# Side-chain preferences of a nanobody modelled against a Gemmobacter protein

The target was a Gemmobacter protein annotated as dihydrodipicolinate reductase, and the sequence used may represent a single domain of it.

Target sequence: MRIVRHATRPALTALVALLPGAAWAEDRPALSAEAFEALTEGRIMDHFEAGGRYGAEEYLPGRRVIWQDAEGCMTGRWFEAGGLICFVYDGQEGSWCWTYHPDAEGLTARLDGDPAARPILLRPSALPLSCPQESPLS

The binder was a nanobody (VHH) of 118 residues, numbered sequentially along the chain and not by an antibody convention.

Starting nanobody sequence: QVQLQESGGGLVQAGGSLRLSCAASGYISSILMMGWYRQAPGKEREFVAAIFNSGSTNYADSVKGRFTISRDNAKNTVYLQMNSLKPEDTAVYYCAAVDVDDDGPYYWGQGTQVTVSS

Folding the sequences together gives this model.
């Protein structure tokens, strides 16, 4: 019997087929700094974790960035170090280093280039950042 | 200023091994990363391996499983163990370092030649 299983059921078959690009069982090769720059400069990329969108980053000429999240906006820069793409932000200590991998809809980021790290998904945004009041930095 | 001194290069037959060393001196308290890049004749400099202040390591795909980077913090020295060497590994190998407080330049060593003969 087991007919109950069919109930949840055939309607989900198409949705399952639309679930995450199963063709991406493994990450594509990481982007070089030059390729990352070419893909991101002049764009805003929404950042998603398992819980949904948590921020966005605008990529400016000269490897400058503006990060926006629930706490507001920060200016910063990125640079290549040891095969990773590293970000530092004004007024903050430390750095965050990533690999970036093309996927079907944008980029997958891995902290420290660890293939087991929780994926962060970057997706193009058509909307400008919503930074509260122009800061002295702008 | 950070100064980097490489050693350990040379001529080796395919399938052989070499160990490169890079000692750092000068103002080193905020180094984010030390690592190795290489440049073959007529090619652009390419990443080989890196070790970060966190202890995390990263390798180019072409050397994974053959090369191992390690660090001796007491000596501010990184090592590159290169096993199963191939003729395509022939290059000048450069030690590199990046400061965590500076989004600016790499510090580079002078380079050491590695030649792998068939």
């Amino acid at each position: 019997m087991r007919i109950v299983r069919h109930a949840t059921r055939p309607a989900l078959t198409a949705l399952v087929a639309l679930l995450p690009g199963a063709a991406w069982a493994e990450d594509r090769p990481a982007l070089s700094a030059e390729a990352f720059e070419a893909l991101t400069e002049g764009r805003i990329m929404d950042h998603f974790e398992a819980g949904g969108r948590y921020g966005a980053e605008e990529y400016l000429p000269g490897r400058r960035v503006i990060w926006q999240d629930a706490e507001g906006c920060m200016t910063g820069r990125w640079f290549e170090a040891g095969g990773l793409i590293c970000f530092v932000y004004d007024g903050q200590e430390g750095s965050w280093c990533w690999t970036y991998h093309p996927d079907a809809e944008g980029l997958t980021a891995r902290l420290d280039g660890d293939p087991a790290a929780r994926p962060i998904l970057l997706r193009p945004s058509a909307l400008p950042l919503s930074c509260p009041q122009e800061s002295p930095l702008s | 200023q950070v100064q980097l001194q490489e050693s350990g290069g040379g001529l080796v037959q395919a399938g052989g091994s070499l160990r490169l060393s890079c000692a750092a001196s000068g103002y080193i308290s905020s180094i984010l990363m030390m690592g190795w890049y290489r440049q073959a004749p007529g090619k652009e400099r390419e990443f080989v391996a890196a070790i970060f202040n966190s202890g995390s390591t990263n390798y180019a795909d072409s050397v994974k499983g053959r090369f191992t980077i390690s660090r001796d913090n007491a000596k501010n020295t990184v090592y590159l163990q290169m096993n199963s060497l191939k003729p395509e590994d022939t290059a000048v190998y450069y030690c590199a370092a990046v400061d965590v407080d500076d989004d600016g330049p790499y510090y580079w060593g002078q380079g050491t030649q590695v030649t792998v003969s068939s």

The site centered on target residues F79 to L84, where strand residues flank a short loop formed by G82 and G83. Around them lay the target's R77, V88 and C97 in strands, and S95 and D112 in loops. The starting nanobody met this surface with all three of its complementarity-determining regions (CDRs) and part of its framework.

Every structure and outcome described here was computed, and none rests on a binding measurement. A script chose each mutation and introduced it into the parent sequence, meaning the best design up to that point, against which the variant was then judged.

## 1. L to V at position 32

In the starting design, L32 of CDR1 rested against the aromatic ring of target F79. Its replacement by the shorter, β-branched V gave a better predicted binder, which became the parent sequence. V32 kept the F79 contact, while binder D103 stopped packing against target R77. The contacts do not explain the gain, although a compact hydrophobic side chain may fit more easily beside the ring.

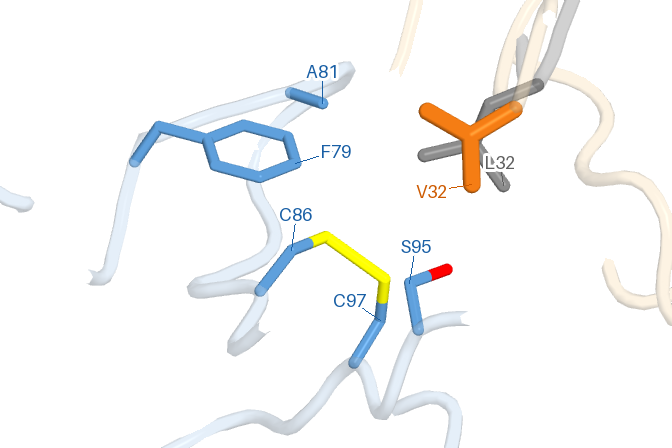
L to V at position 32, with the old side chain in gray, the new one in orange and target residues, including F79 and A81, in blue. Dashes in these pictures mark polar contacts in a single prediction; the text counts only contacts that most of the models share.

## 2. F to S at position 52

F52 of CDR2 lay across target A81, G82, L84 and C97, and was exchanged for the small, polar S. This variant was far less likely to bind, by the model, and was discarded. No reliable placement on the target emerged. Removing the ring probably left a largely nonpolar patch uncovered.

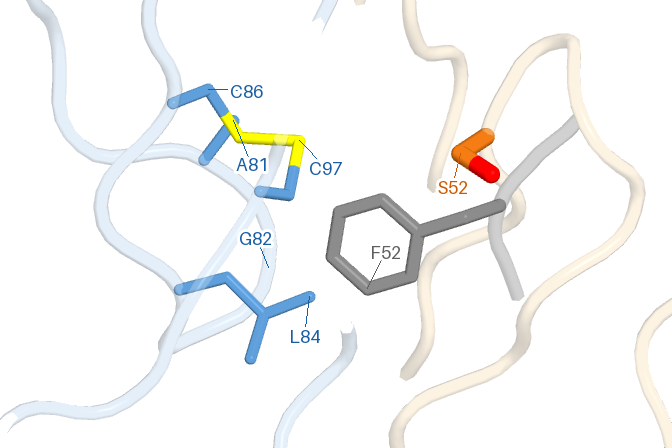
F to S at position 52, shown with target A81, G82, L84 and C97.

## 3. D to L at position 102

D102 of CDR3 formed a hydrogen bond to target R77 through its backbone. Mutation to L was predicted to be tolerated, without a gain, so D was retained. L102 had no lasting contact with the target, while binder Y106 gained packing against target E80. Since the original bond came from the main chain, the acidic side chain may have contributed little.

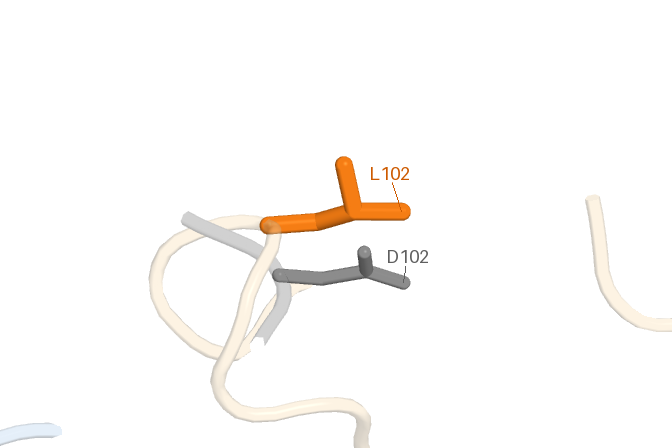
D to L at position 102, with no target residue near enough to be drawn.

## 4. V to L at position 98

V98 of CDR3 sat against target F79 and A81. The mutation to L, which added one carbon and moved the branch point outward, was strongly disfavored by the calculation, and V stayed. The complex could no longer be modelled with confidence. A plausible reading is that the space against the target strand was too tight for a longer side chain.

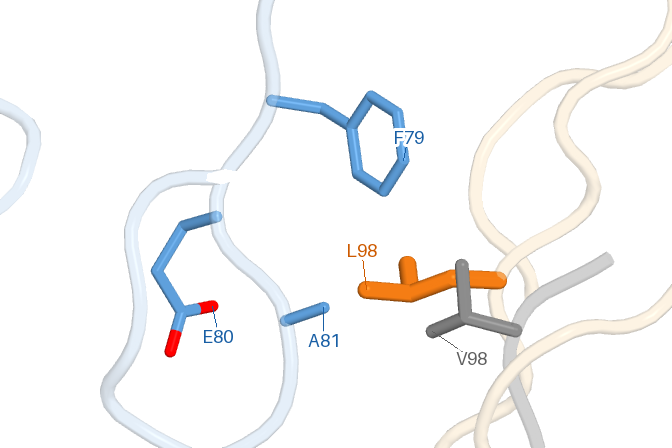
V to L at position 98, shown with target F79, E80 and A81.

## 5. N to R at position 58

N58 of CDR2 hydrogen-bonded to the backbone of target G82. With R in its place, the nanobody was predicted to bind better, and the mutation joined V32 in the parent sequence. R58 preserved the bond to G82 and also lay against target L84, while binder Y106 gained packing against target E80. R combines a hydrogen-bonding tip with a long aliphatic stem, which probably let it serve both the exposed loop backbone and the hydrophobic residue next to it.

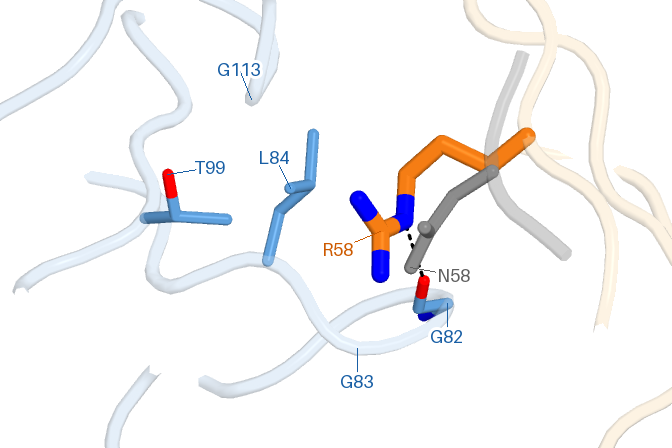
N to R at position 58, shown with target G82, G83 and L84.

## 6. S to N at position 54

S54 of CDR2 only grazed target D112, and was replaced by the larger N. The mutation was predicted to be severely damaging and was not kept. N54 formed a hydrogen bond to D112, while binder S56 lost its own bond to that residue. This exchange of partners does not account for so large a penalty. The bulkier side chain may have been poorly accommodated in the loop, despite its new bond.

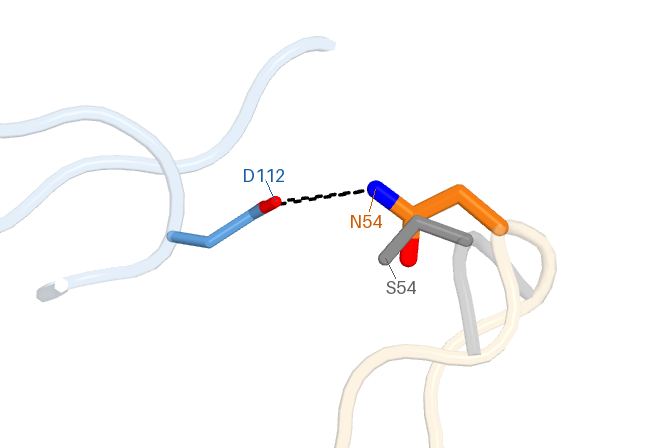
S to N at position 54, shown with target D112.

## 7. V to Y at position 32

V32 of the parent sequence contacted target F79, and here it gave way to the aromatic Y. The result was a much poorer predicted binder, so V remained. The model found no dependable arrangement of the two proteins. Although aromatic rings often pack well together, the order of V, then L, then Y suggested that room beside F79 was limited.

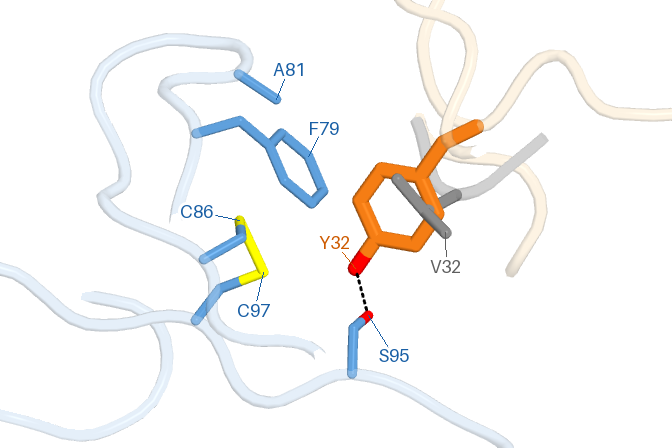
V to Y at position 32, shown with target F79, A81, C86, S95 and C97.

## 8. S to G at position 54

Binder S54, with its marginal contact to target D112, was mutated to G, removing the side chain altogether. The calculation was indifferent to this change, and the parent sequence kept S. G54 made no persistent target contact, and binder S56 again lost its hydrogen bond to D112. Because that loss carried no evident cost here, it was unlikely to be the main problem with N54. Position 54 seemed instead to need a small residue.

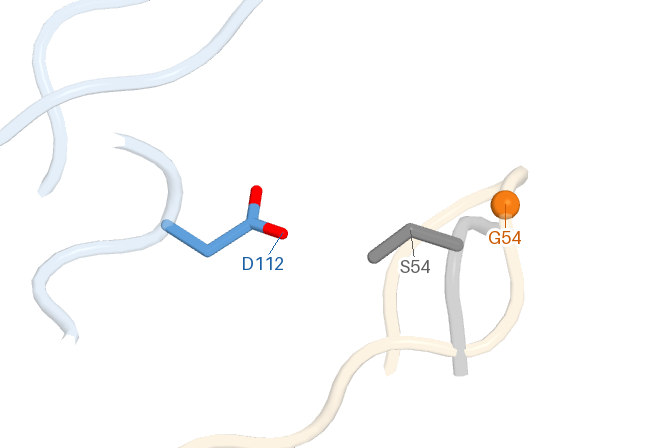
S to G at position 54, shown with target D112.

## 9. S to N at position 56

S56 of CDR2 both touched target D112 and hydrogen-bonded to it. A variant with N at this position was predicted to bind about as well as the parent sequence, and was not adopted. N56 stayed in contact with D112 but lacked the hydrogen bond. This supported the inference that the bond added little, perhaps because water can satisfy a carboxylate on a loop equally well.

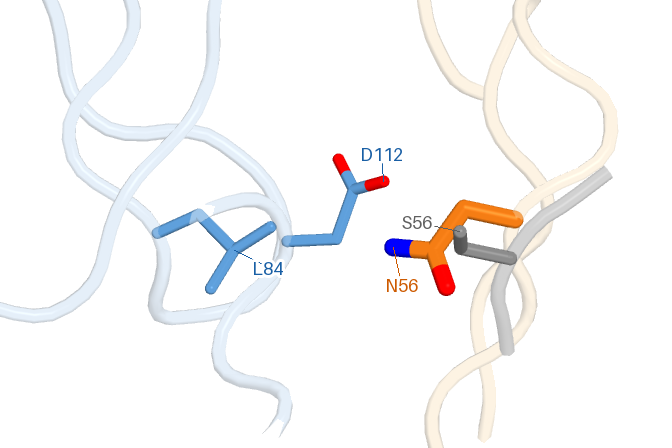
S to N at position 56, shown with target L84 and D112.

## 10. F to Y at position 52

In the parent sequence as it then stood, F52 contacted target A81, L84 and C97. Mutation to Y, which added a hydroxyl group to the ring, was predicted to be advantageous and was carried forward with V32 and R58. Y52 still lay against A81 and L84, and although the C97 contact was gone, it now hydrogen-bonded to the backbone of A81 and G82. The gain probably came from satisfying polar main-chain groups while keeping an aromatic face on the hydrophobic patch.

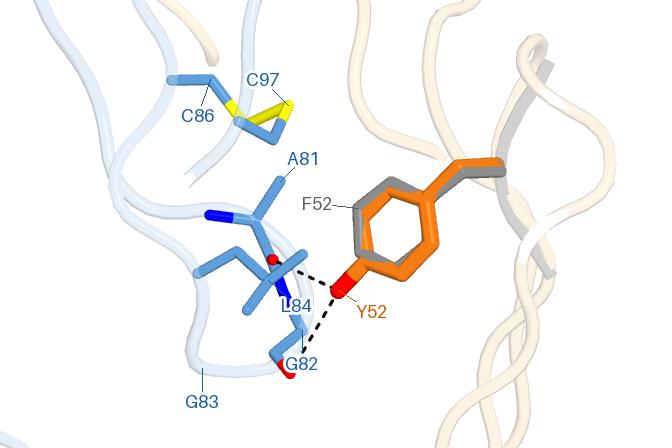
F to Y at position 52, shown with target A81, G82, L84 and C97.

## 11. Y to L at position 52

Binder Y52, which bonded to the backbone of target A81 and G82 and covered A81 and L84, was replaced by the aliphatic L. The variant was predicted to bind far worse and was set aside. L52 touched target L84 and D112, having lost both the A81 contact and the backbone bonds, while binder S54 gained a hydrogen bond to D112. Hydrophobicity alone was apparently insufficient, and the reach and flat shape of a ring seemed to matter.

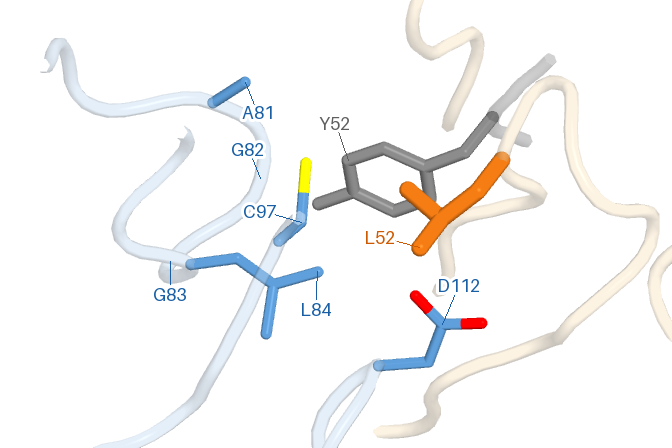
Y to L at position 52, shown with target A81, G82, L84 and D112.

## 12. V to A at position 98

Binder V98, seated against target F79 and A81, was shortened to A. This mutation was disfavored by the calculation, and V was again retained. A98 lost F79 and only brushed A81, although binder Y106 picked up a contact with A81. The smaller residue probably left a gap. With the heavier penalty for L, this suggested a closely fitted space in which excess bulk cost more than a shortfall.

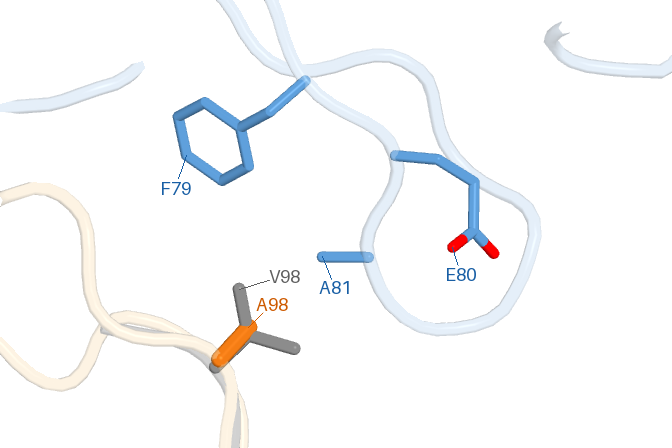
V to A at position 98, shown with target F79, E80 and A81.

## 13. Y to H at position 52

The next mutation put H, a smaller and more polar ring, in place of binder Y52, which engaged target A81, G82 and L84. It produced a poorer predicted binder, leaving the parent sequence unchanged. H52 bonded to the backbone of A81 and lay against G82 and L84, but lacked the G82 hydrogen bond and the A81 packing. Binder S56 also lost its bond to target D112. Partial mimicry of Y may explain why H suffered less than L.

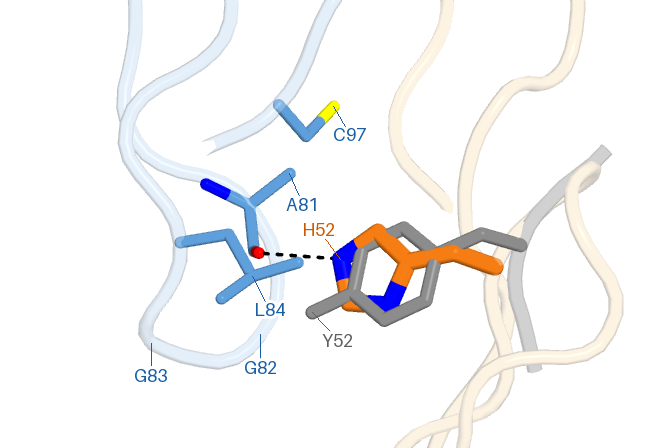
Y to H at position 52, shown with target A81, G82 and L84.

## 14. N to S at position 53

N53 of CDR2 had no consistent contact with the target. Its mutation to S was predicted to be neutral and was not carried forward. S53 made only a glancing contact with target S95. The position appeared to lie at the rim of the interface, where either polar residue would serve.

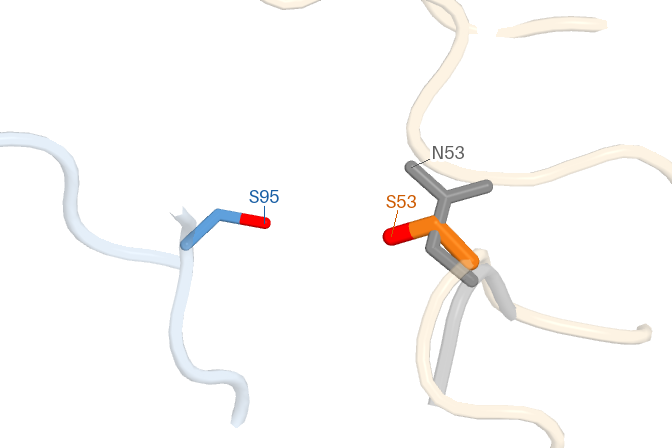
N to S at position 53, shown with target S95.

## 15. Y to Q at position 52

Binder Y52, with its packing against target A81 and L84 and its bonds to the A81 and G82 backbone, was exchanged for the flexible amide Q. By the model, this variant was much less likely to bind, and Y was kept. No trustworthy binding geometry was obtained. Hydrogen-bonding capacity without a ring thus seemed inadequate, in keeping with the large penalties for the other non-aromatic residues, S and L.

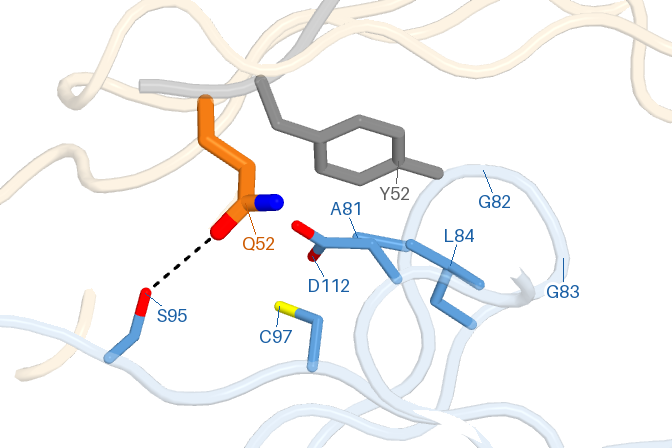
Y to Q at position 52, shown with target A81, G82, L84 and C97.

## 16. I to T at position 28

I28 of CDR1 made no stable contact with the target and was changed to the more polar T. The mutation was predicted to be tolerated but offered no advantage, so I remained. T28 likewise stayed clear of the target, which probably explains why the change in polarity mattered so little.

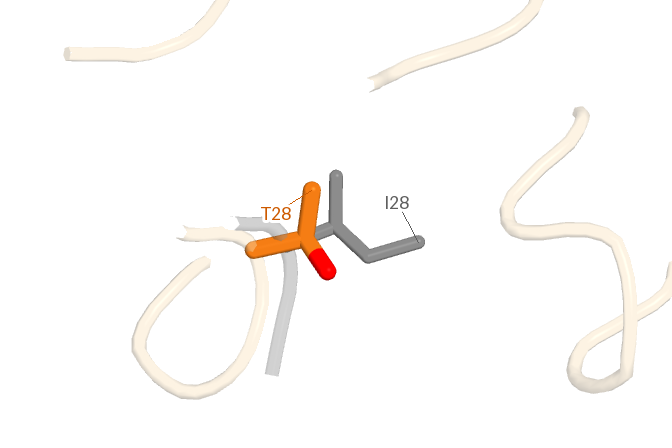
I to T at position 28, where no target residue lies close enough to be shown.

## 17. R to S at position 58

Binder R58 hydrogen-bonded to the backbone of target G82 and rested against L84. Substitution by S was predicted to be highly damaging and was rejected. S58 scarcely reached G82, and both interactions were lost. The series suggested that length mattered: S was too short for the backbone bond, N could make it, and R could also cover L84.

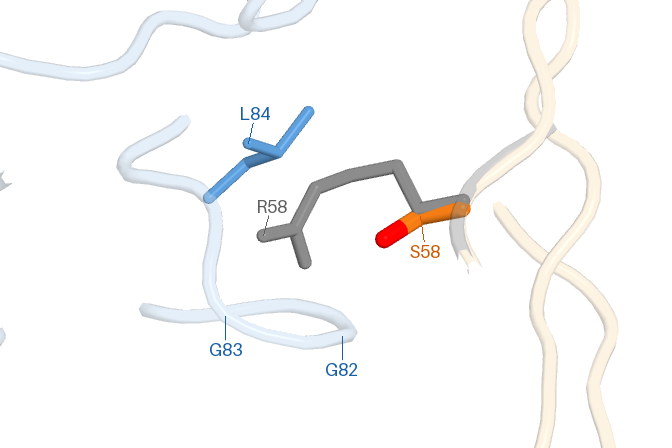
R to S at position 58, shown with target G82, G83 and L84.

## The resulting design and what the target asks of a binder

The best design carried L to V at position 32, F to Y at position 52 and N to R at position 58. It was a far better predicted binder than the starting nanobody, and its interface was modelled with confidence.

Final nanobody sequence: QVQLQESGGGLVQAGGSLRLSCAASGYISSIVMMGWYRQAPGKEREFVAAIYNSGSTRYADSVKGRFTISRDNAKNTVYLQMNSLKPEDTAVYYCAAVDVDDDGPYYWGQGTQVTVSS

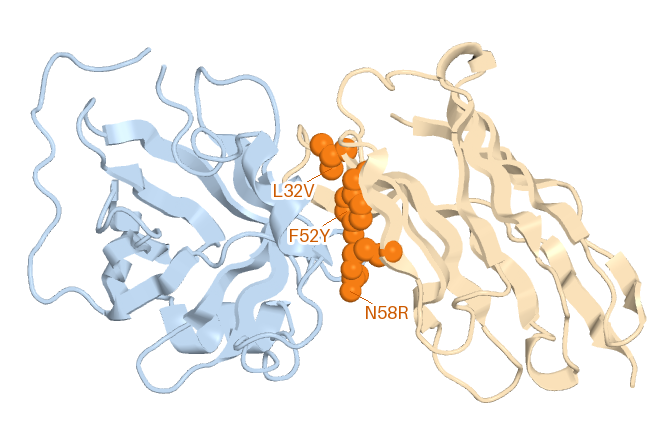
The final complex, with the target in pale blue, the nanobody in pale orange and the side chains that differ from the start as orange spheres.

The predictions favored a binder that gripped the target's F79 to L84 segment through close nonpolar packing and hydrogen bonds to its backbone. Against target F79, binder positions 32 and 98 did best with the compact, branched V. At binder position 52 the calculation favored an aromatic ring, above all Y, which covered target A81 and L84 while bonding to the main chain. At position 58 it favored the long hydrogen-bond donor R, which reached both target G82 and L84.

Other modelled contacts were never tested by mutation. Binder M33 and F47 met target A81 and G82, respectively, and binder Y106 bonded to target E80 and the G82 backbone. Binder V100 lay against target F79 and V88, and target R77 engaged both the V100 backbone and, through a salt bridge, binder D103.

Binder positions 28, 53, 56 and 102 each accepted the one substitution tried, and hydrogen bonds to target D112 brought no evident benefit. The predictions argued against residues larger than V at positions 32 and 98, shrinking position 98 to A, enlarging position 54 to N, shortening position 58 to S and, most consistently, giving up the ring at position 52.